Researcher: The target is a putative pterin-4-alpha-carbinolamine dehydratase from Gordonia: MDTSESVTEIRWRETSDGLIATFATGSMVRGLDFVTRVVAAAEAANHHPDIDFRYPEVRLTLITHDAENAVTDKDHALAREISGIAGEMTID

The starting design is an 84-residue minibinder: SLEEEAERVAREGLRILAKMVKILAKMGVPESFIEKLVEKVEKGMEEAIERILKGDPKAAEKFIKMLEREFNKLAREELKKKRQ

Structure prediction before any mutation:
């Protein structure tokens, strides 16, 4: 169900590889500042996205390996928190 | 001037390195791997400065791409250990 009205770079897509989103951070420093906050959220949740840093964007993948590599409520919860971080940083 | 560009790239490189070290340490990357990253970045920065001073228009971009590659290498390997 893909009914997001947000910018396309931060829309999470559910795929066979997990929830995937790309964030257009625009610069190396903004990308690292974003990743800093993402890592803090992941540590607090004890659930970690795969982080692929490709200036000028950051690609995140969320999946629960212990649930037979499926997307779970943990993934959705962290995805929402990360979208909130991006909104606070004005990352589209 | 080329000297002003080299100074700017050096300052930005150090700023980027500091942020990368903080993130990698928070993720639990072993200190010895972080020390090797710092050595690679310092050497890469020296090479970038030299090339900038010689007028290489792609030196700064190549340096930034090297930083990206080295960061991803350590970060993604550590994240594989944390998979649940």
């Amino acid at each position: 169900m893909d009914t997001s009205e947000s910018v396309t770079e931060i829309r999470w897509r559910e795929t066979s590889d997990g929830l995937i989103a790309t964030f257009a951070t625009g610069s190396m420093v903004r990308g690292l500042d974003f990743v800093t906050r993402v890592v803090a959220a992941a540590e607090a949740a004890n659930h970690h996205p795969d982080i692929d840093f490709r200036y000028p964007e950051v690609r995140l993948t969320l999946i629960t390996h212990d649930a037979e590599n499926a997307v779970t409520d943990k993934d959705h919860a962290l995805a929402r928190e990360i979208s909130g971080i991006a909104g606070e940083m004005t990352i589209d | 001037s080329l000297e002003e560009e080299a100074e700017r790239v050096a300052r930005e490189g150090l700023r980027i390195l500091a942020k990368m070290v903080k993130i990698l340490a928070k993720m639990g990357v072993p200190e010895s791997f972080i020390e090797k990253l710092v050595e690679k970045v310092e050497k890469g920065m020296e090479e970038a400065i030299e090339r900038i001073l010689k007028g290489d228009p792609k030196a700064a971009e190549k340096f930034i791409k090297m930083l990206e590659r080295e960061f991803n290498k350590l970060a993604r390997e550590e994240l594989k250990k944390k998979r649940q």

Where do they meet?

Modeller: Binder helix 1 lies along a largely hydrophobic target helix, from M28 to A40. Binder helix 3 follows the target's strand from D50 to R54, and the binder's tail reaches a target loop at H65 and D66. All structures and outcomes here come from computation, not experiment.

Researcher: Round one pairs E68F with Q84M. Binder E68 rests against target F53 and R54, while Q84 makes backbone hydrogen bonds with target H65 and D66. What happens?

Modeller: The variant ranks far lower, so the start remains the running best. No reliable bound arrangement emerges, and the effects of the two edits cannot be separated.

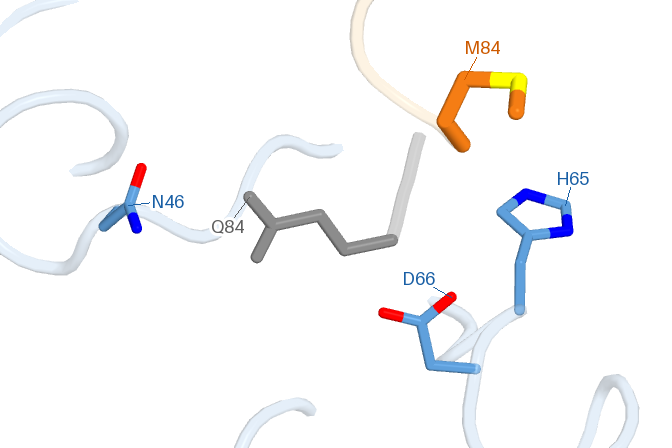
Q84M is overlaid on the earlier pose near target N46, H65 and D66, with the old side chain gray, the new one orange and target residues blue. Dashes in these pictures mark polar contacts in a single prediction; the text counts only contacts that most of the models share.

Researcher: What about M20L, in helix 1, where the methionine touches target L32?

Modeller: Predicted affinity falls sharply. Leucine still touches L32, but binder F71 loses that residue, and binder R76 and L79 lose target D50. The branched side chain may alter how both helices sit.

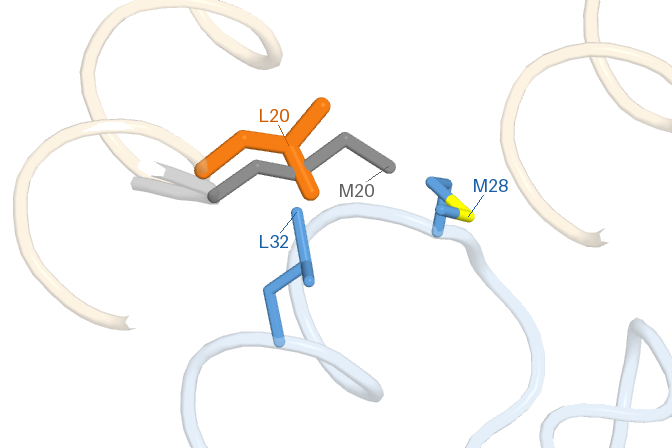
M20L is shown with target M28 and L32.

Researcher: Binder F71, in helix 3, lies against target L32 and F53. How does F71Y fare?

Modeller: It is expected to be a much weaker binder, and its placement is uncertain. Tyrosine adds only a hydroxyl, but burying that polar group among hydrophobic side chains is probably costly.

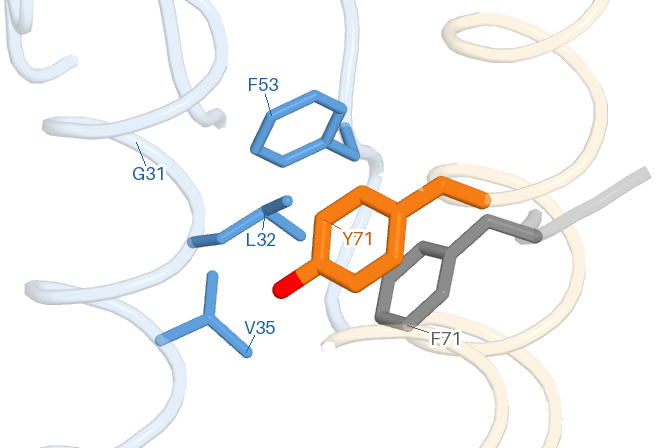
F71Y is overlaid on the earlier pose beside target G31, L32, V35 and F53.

Researcher: Round four is K26M, at a helix 1 lysine touching target V39 and A40.

Modeller: This ranks higher and becomes the running best. Methionine keeps both contacts and adds target T36. An uncharged chain likely suits this mostly nonpolar patch, even though binder F71 loses target L32 and binder R76 loses its salt bridge to target D50.

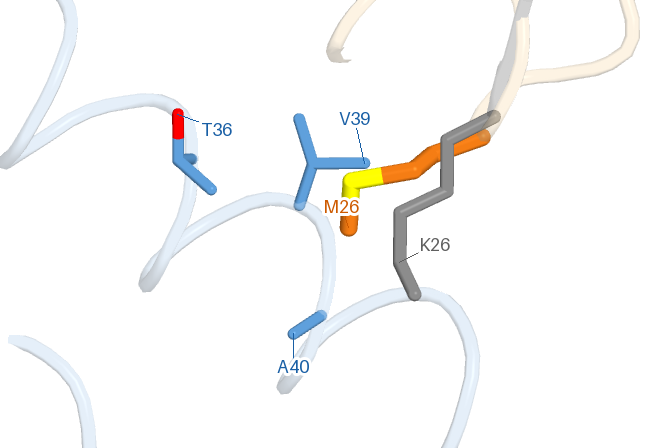
K26M is shown with target T36, V39 and A40.

Researcher: And E35G? That helix 2 glutamate has no lasting contact with the target.

Modeller: Predicted affinity is about unchanged, and the edit is not kept. Glycine makes no lasting contact either, which fits a position outside the interface.

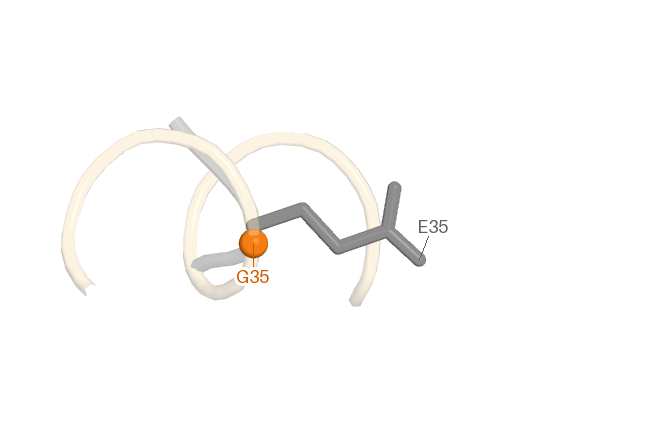
E35G is shown with no target residue close enough to draw.

Researcher: K82V replaces a helix 3 lysine that forms a salt bridge with target E43 and leans on target H48.

Modeller: The design ranks lower. Valine holds neither partner, and binder Q84 loses its backbone bonds to the target loop, although binder R76 gains strand contacts. The long, charged lysine probably helps position the tail.

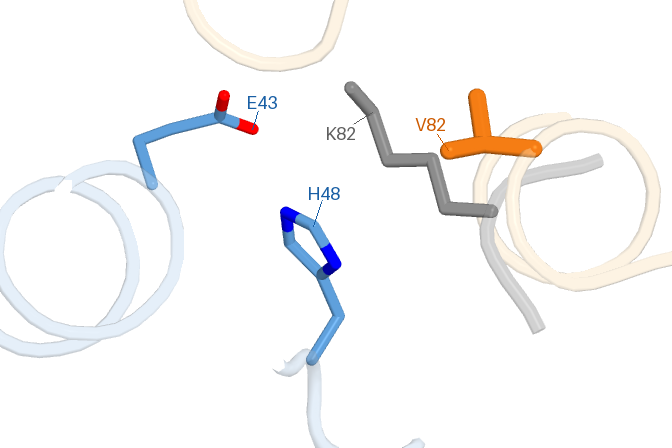
K82V is shown with target E43 and H48.

Researcher: Next door, binder R83 pairs with the charge of target D50, and both touches and hydrogen-bonds to target H65. What does R83L do?

Modeller: Predicted affinity falls. Leucine still touches H65 but makes neither polar interaction, and binder Q84 loses its backbone bond to H65. A purely nonpolar side chain seems less suited here.

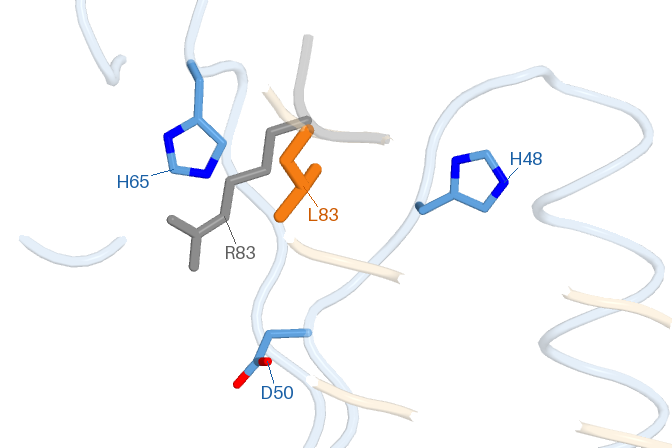
R83L is shown with target H48, D50 and H65.

Researcher: Round eight is K19A. This helix 1 lysine lies across target V29 and L32 and makes a salt bridge with target D33.

Modeller: The result is expected to be a far weaker binder. Alanine retains only L32. Lysine apparently does two jobs, covering hydrophobic surface with its stem and pairing charges with its tip.

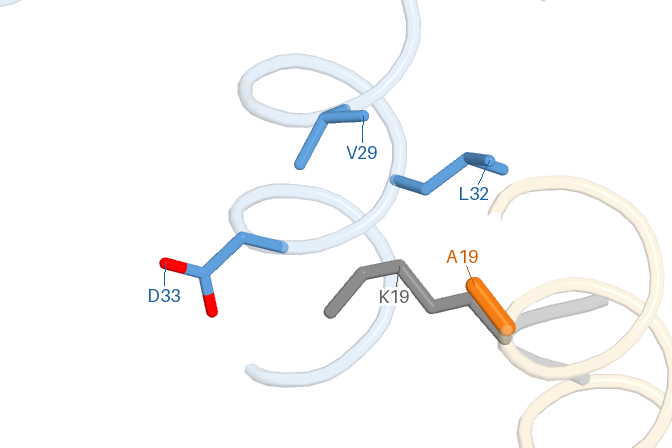
K19A is shown with target V29, L32 and D33.

Researcher: What about L67Q with Q84N? Binder L67, in helix 3, has no persistent target contact, and Q84 bonds through its backbone to target H65 and D66.

Modeller: Predicted affinity rises, and both edits join K26M in the running best. N84 keeps those bonds, touches target H47 and H48, and hydrogen-bonds to the backbone of target H48 and I63. Q67 stays off the target, while binder M20 gains target M28 and binder K65 gains target Y55. The closer fit of the tail is a plausible cause, but neither edit is isolated.

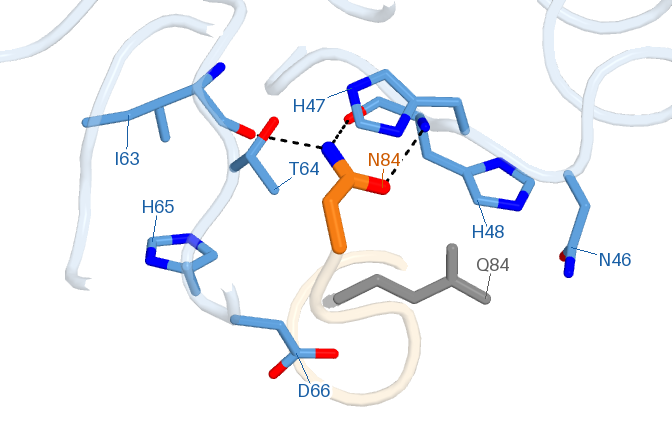
Q84N is shown with target N46, H47, H48, I63, H65 and D66.

Researcher: Round ten combines N72Q with N84Q. Binder N72, in helix 3, touches target F53 and hydrogen-bonds to its backbone, and N84 has those loop contacts.

Modeller: The pair ranks far lower. Q72 preserves the F53 interactions, but Q84 only grazes target H65 and D66, and binder I64 and K65 lose target Y55. Each amide is one carbon longer, and either might disturb the fit.

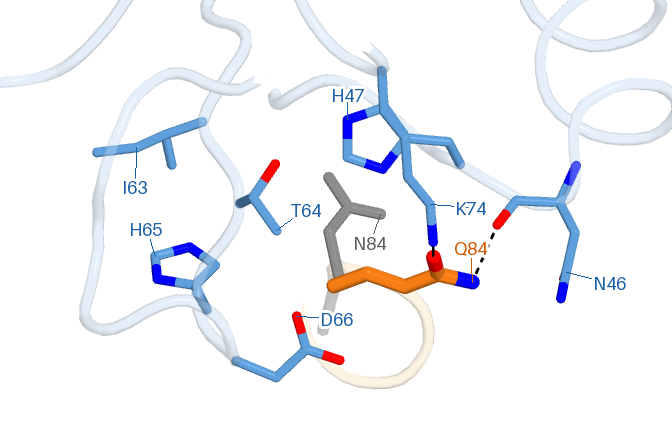
N84Q is shown with target N46, H47, I63, H65 and D66.

Researcher: How about I23L with N72F? Binder I23, in helix 1, contacts target L32, V35 and T36, while N72 holds target F53.

Modeller: Predicted affinity falls steeply. L23 trades target L32 for V39, and F72 touches F53 without the backbone hydrogen bond. The shifted packing, the missing bond or both could be responsible.

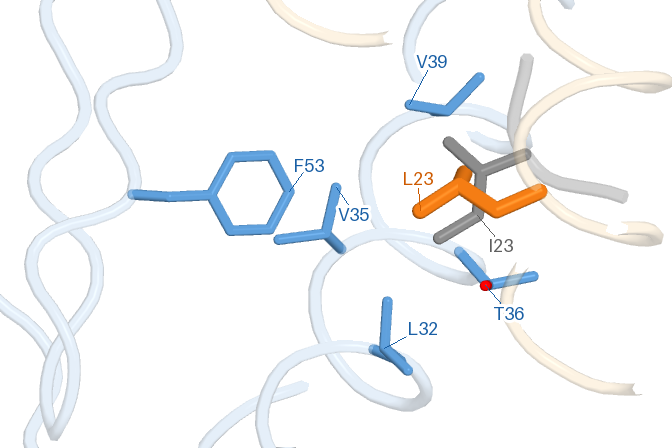
I23L is shown with target L32, V35, T36, V39 and F53.

Researcher: F63L changes a helix 3 residue with no sustained target contact. What follows?

Modeller: It is expected to be a much weaker binder, with no dependable docking. Interface contacts don't explain this; the ring may support the binder's own fold.

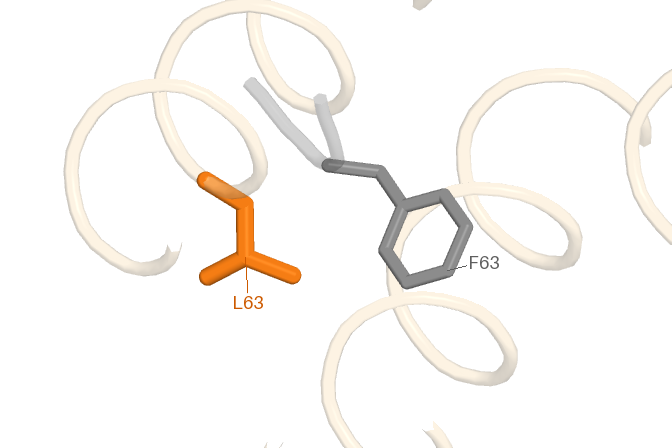
F63L is overlaid on the earlier pose, with no target residue close enough to draw.

Researcher: Binder M20 now touches target M28 and L32. What does M20G do?

Modeller: It ranks far lower, and the complex is poorly defined. Glycine removes the side chain and tends to loosen helices. Together with M20L, this suggests that methionine's length and flexibility matter here.

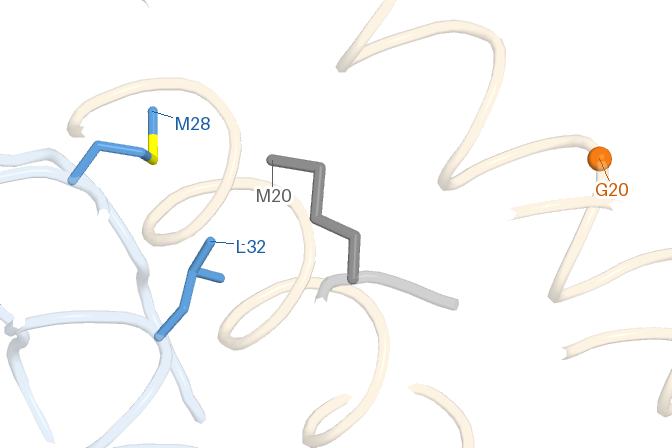
M20G is overlaid on the earlier pose beside target M28 and L32.

Researcher: Round fourteen joins I23A and L79Q. Binder I23 meets target L32, V35 and T36, and L79, in helix 3, meets target D50 and I51.

Modeller: Predicted affinity falls a long way, with no trustworthy placement. Both edits reduce hydrophobic surface at the interface, a likely cost that cannot be assigned to either alone.

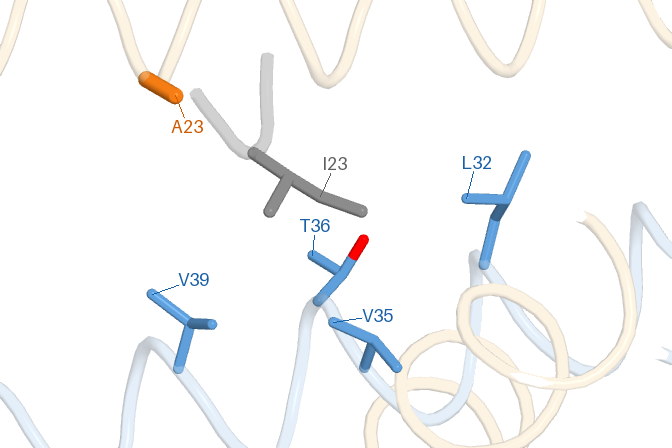
I23A is overlaid on the earlier pose beside target L32, V35, T36 and V39.

Researcher: And Q67R, where the binder's glutamine makes no regular contact with the target?

Modeller: That ranks much lower, and how it would sit is unclear. The contacts offer no explanation, though a charge at this originally hydrophobic position might upset the binder's helix packing.

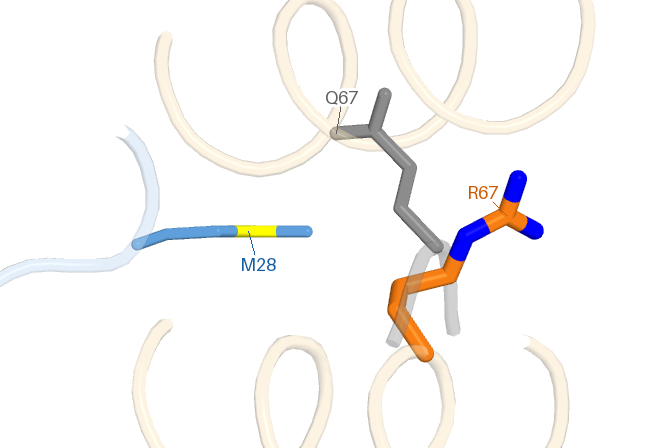
Q67R is shown with target M28.

Researcher: A75V enlarges a helix 3 alanine that also lacks a lasting target contact. How does it do?

Modeller: It is expected to be a stronger binder and becomes the running best. Valine reaches target I51, and binder F71 regains target L32. The two extra methyl groups probably fill a small hydrophobic gap.

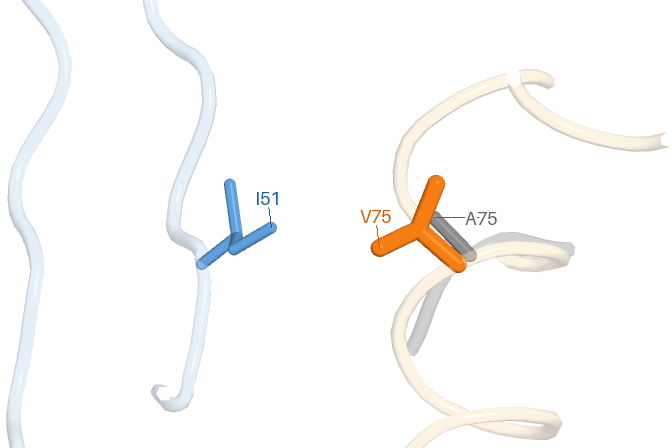
A75V is shown with target I51.

Researcher: One turn along, binder L79 touches target H48, D50 and I51. What about L79F?

Modeller: Predicted affinity falls. The ring contacts target P49 and D50 but gives up H48 and I51. It may be too bulky for leucine's niche, and new salt bridges from binder R76 to target D50 and D52 do not appear to compensate.

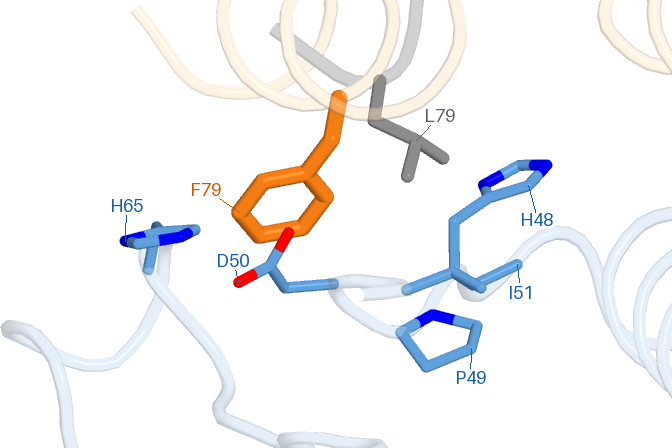
L79F is shown with target H48, P49, D50, I51 and H65.

Researcher: Round eighteen is N84K. In the running best, binder N84 hydrogen-bonds to target H47 and to the backbone of target N46 and H65.

Modeller: It ranks about level, so asparagine stays. Lysine hydrogen-bonds to N46 and keeps the backbone link to H65, suggesting that this loop accepts more than one polar side chain.

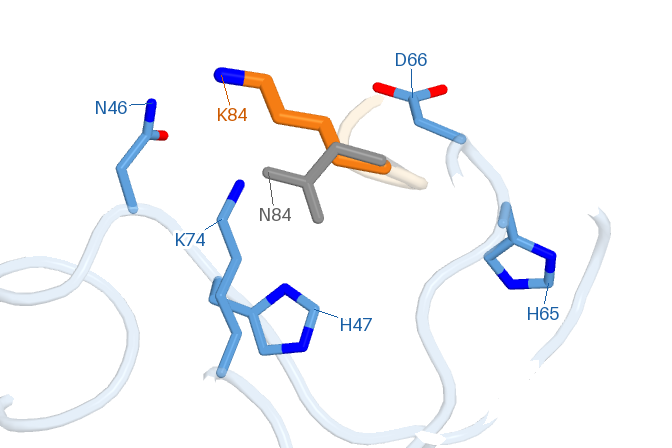
N84K is shown with target N46, H47, H65, D66 and K74.

Researcher: What about R83Y? At this stage, binder R83 simply rests against target H65.

Modeller: Predicted affinity holds roughly steady, and arginine stays. Tyrosine touches target H65 and D66, while nearby contacts rearrange. Its size and polar tip may serve where leucine did not, although those edits are made on different designs.

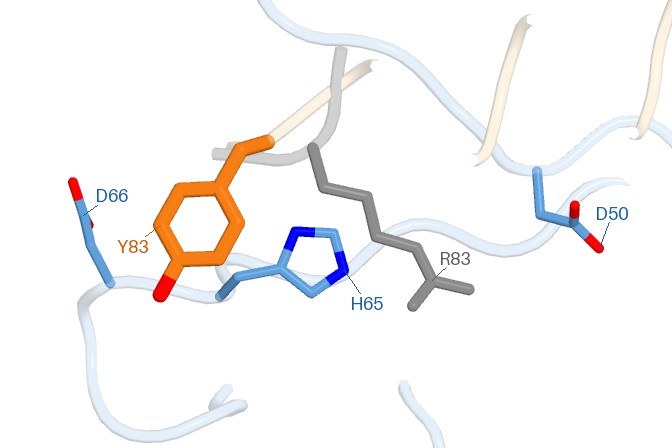
R83Y is shown with target D50, H65 and D66.

Researcher: Which design comes out best overall?

Modeller: The round sixteen design, carrying K26M, L67Q, A75V and Q84N. It ranks far higher than the start, and its interface is predicted with confidence.

Its sequence is: SLEEEAERVAREGLRILAKMVKILAMMGVPESFIEKLVEKVEKGMEEAIERILKGDPKAAEKFIKMQEREFNKLVREELKKKRN

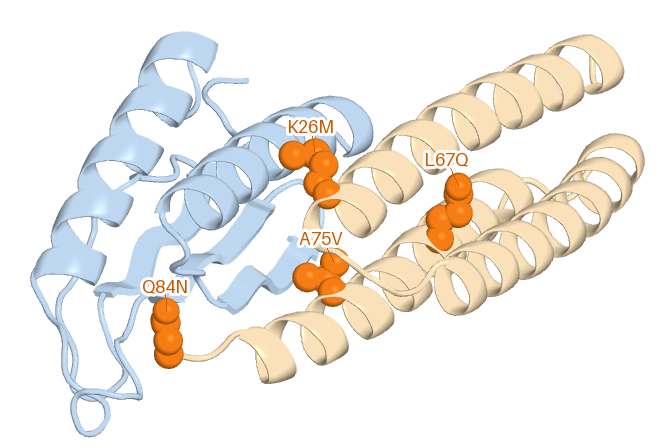
The final complex is shown with the target pale blue, the binder pale orange and the side chains that differ from the start as orange spheres.

Researcher: So what does this target want from a binder?

Modeller: Against the target helix, the predictions favor closely fitted hydrophobic side chains: methionine at binder positions 20 and 26, phenylalanine at 71, and probably isoleucine at 23, which is only changed in pairs. They also favor binder K19, which covers that surface while reaching target D33.

Along the target strand, they favor medium-sized aliphatic residues, binder V75 and L79, against target I51, with binder N72 supplying a hydrogen bond to the backbone of target F53. Near the tail, they favor binder K82 opposite target E43, then arginine or tyrosine at 83 and asparagine or lysine at 84, beside target H65.

They disfavor trimming binder positions 19, 20 or 82, adding a hydroxyl at 71 or a ring at 79, and placing leucine at 20 or 83. They also favor keeping binder F63 and avoiding arginine at 67, although neither position steadily touches the target. Added hydrophobicity is predicted to help where its shape fits and it sacrifices no useful polar interaction.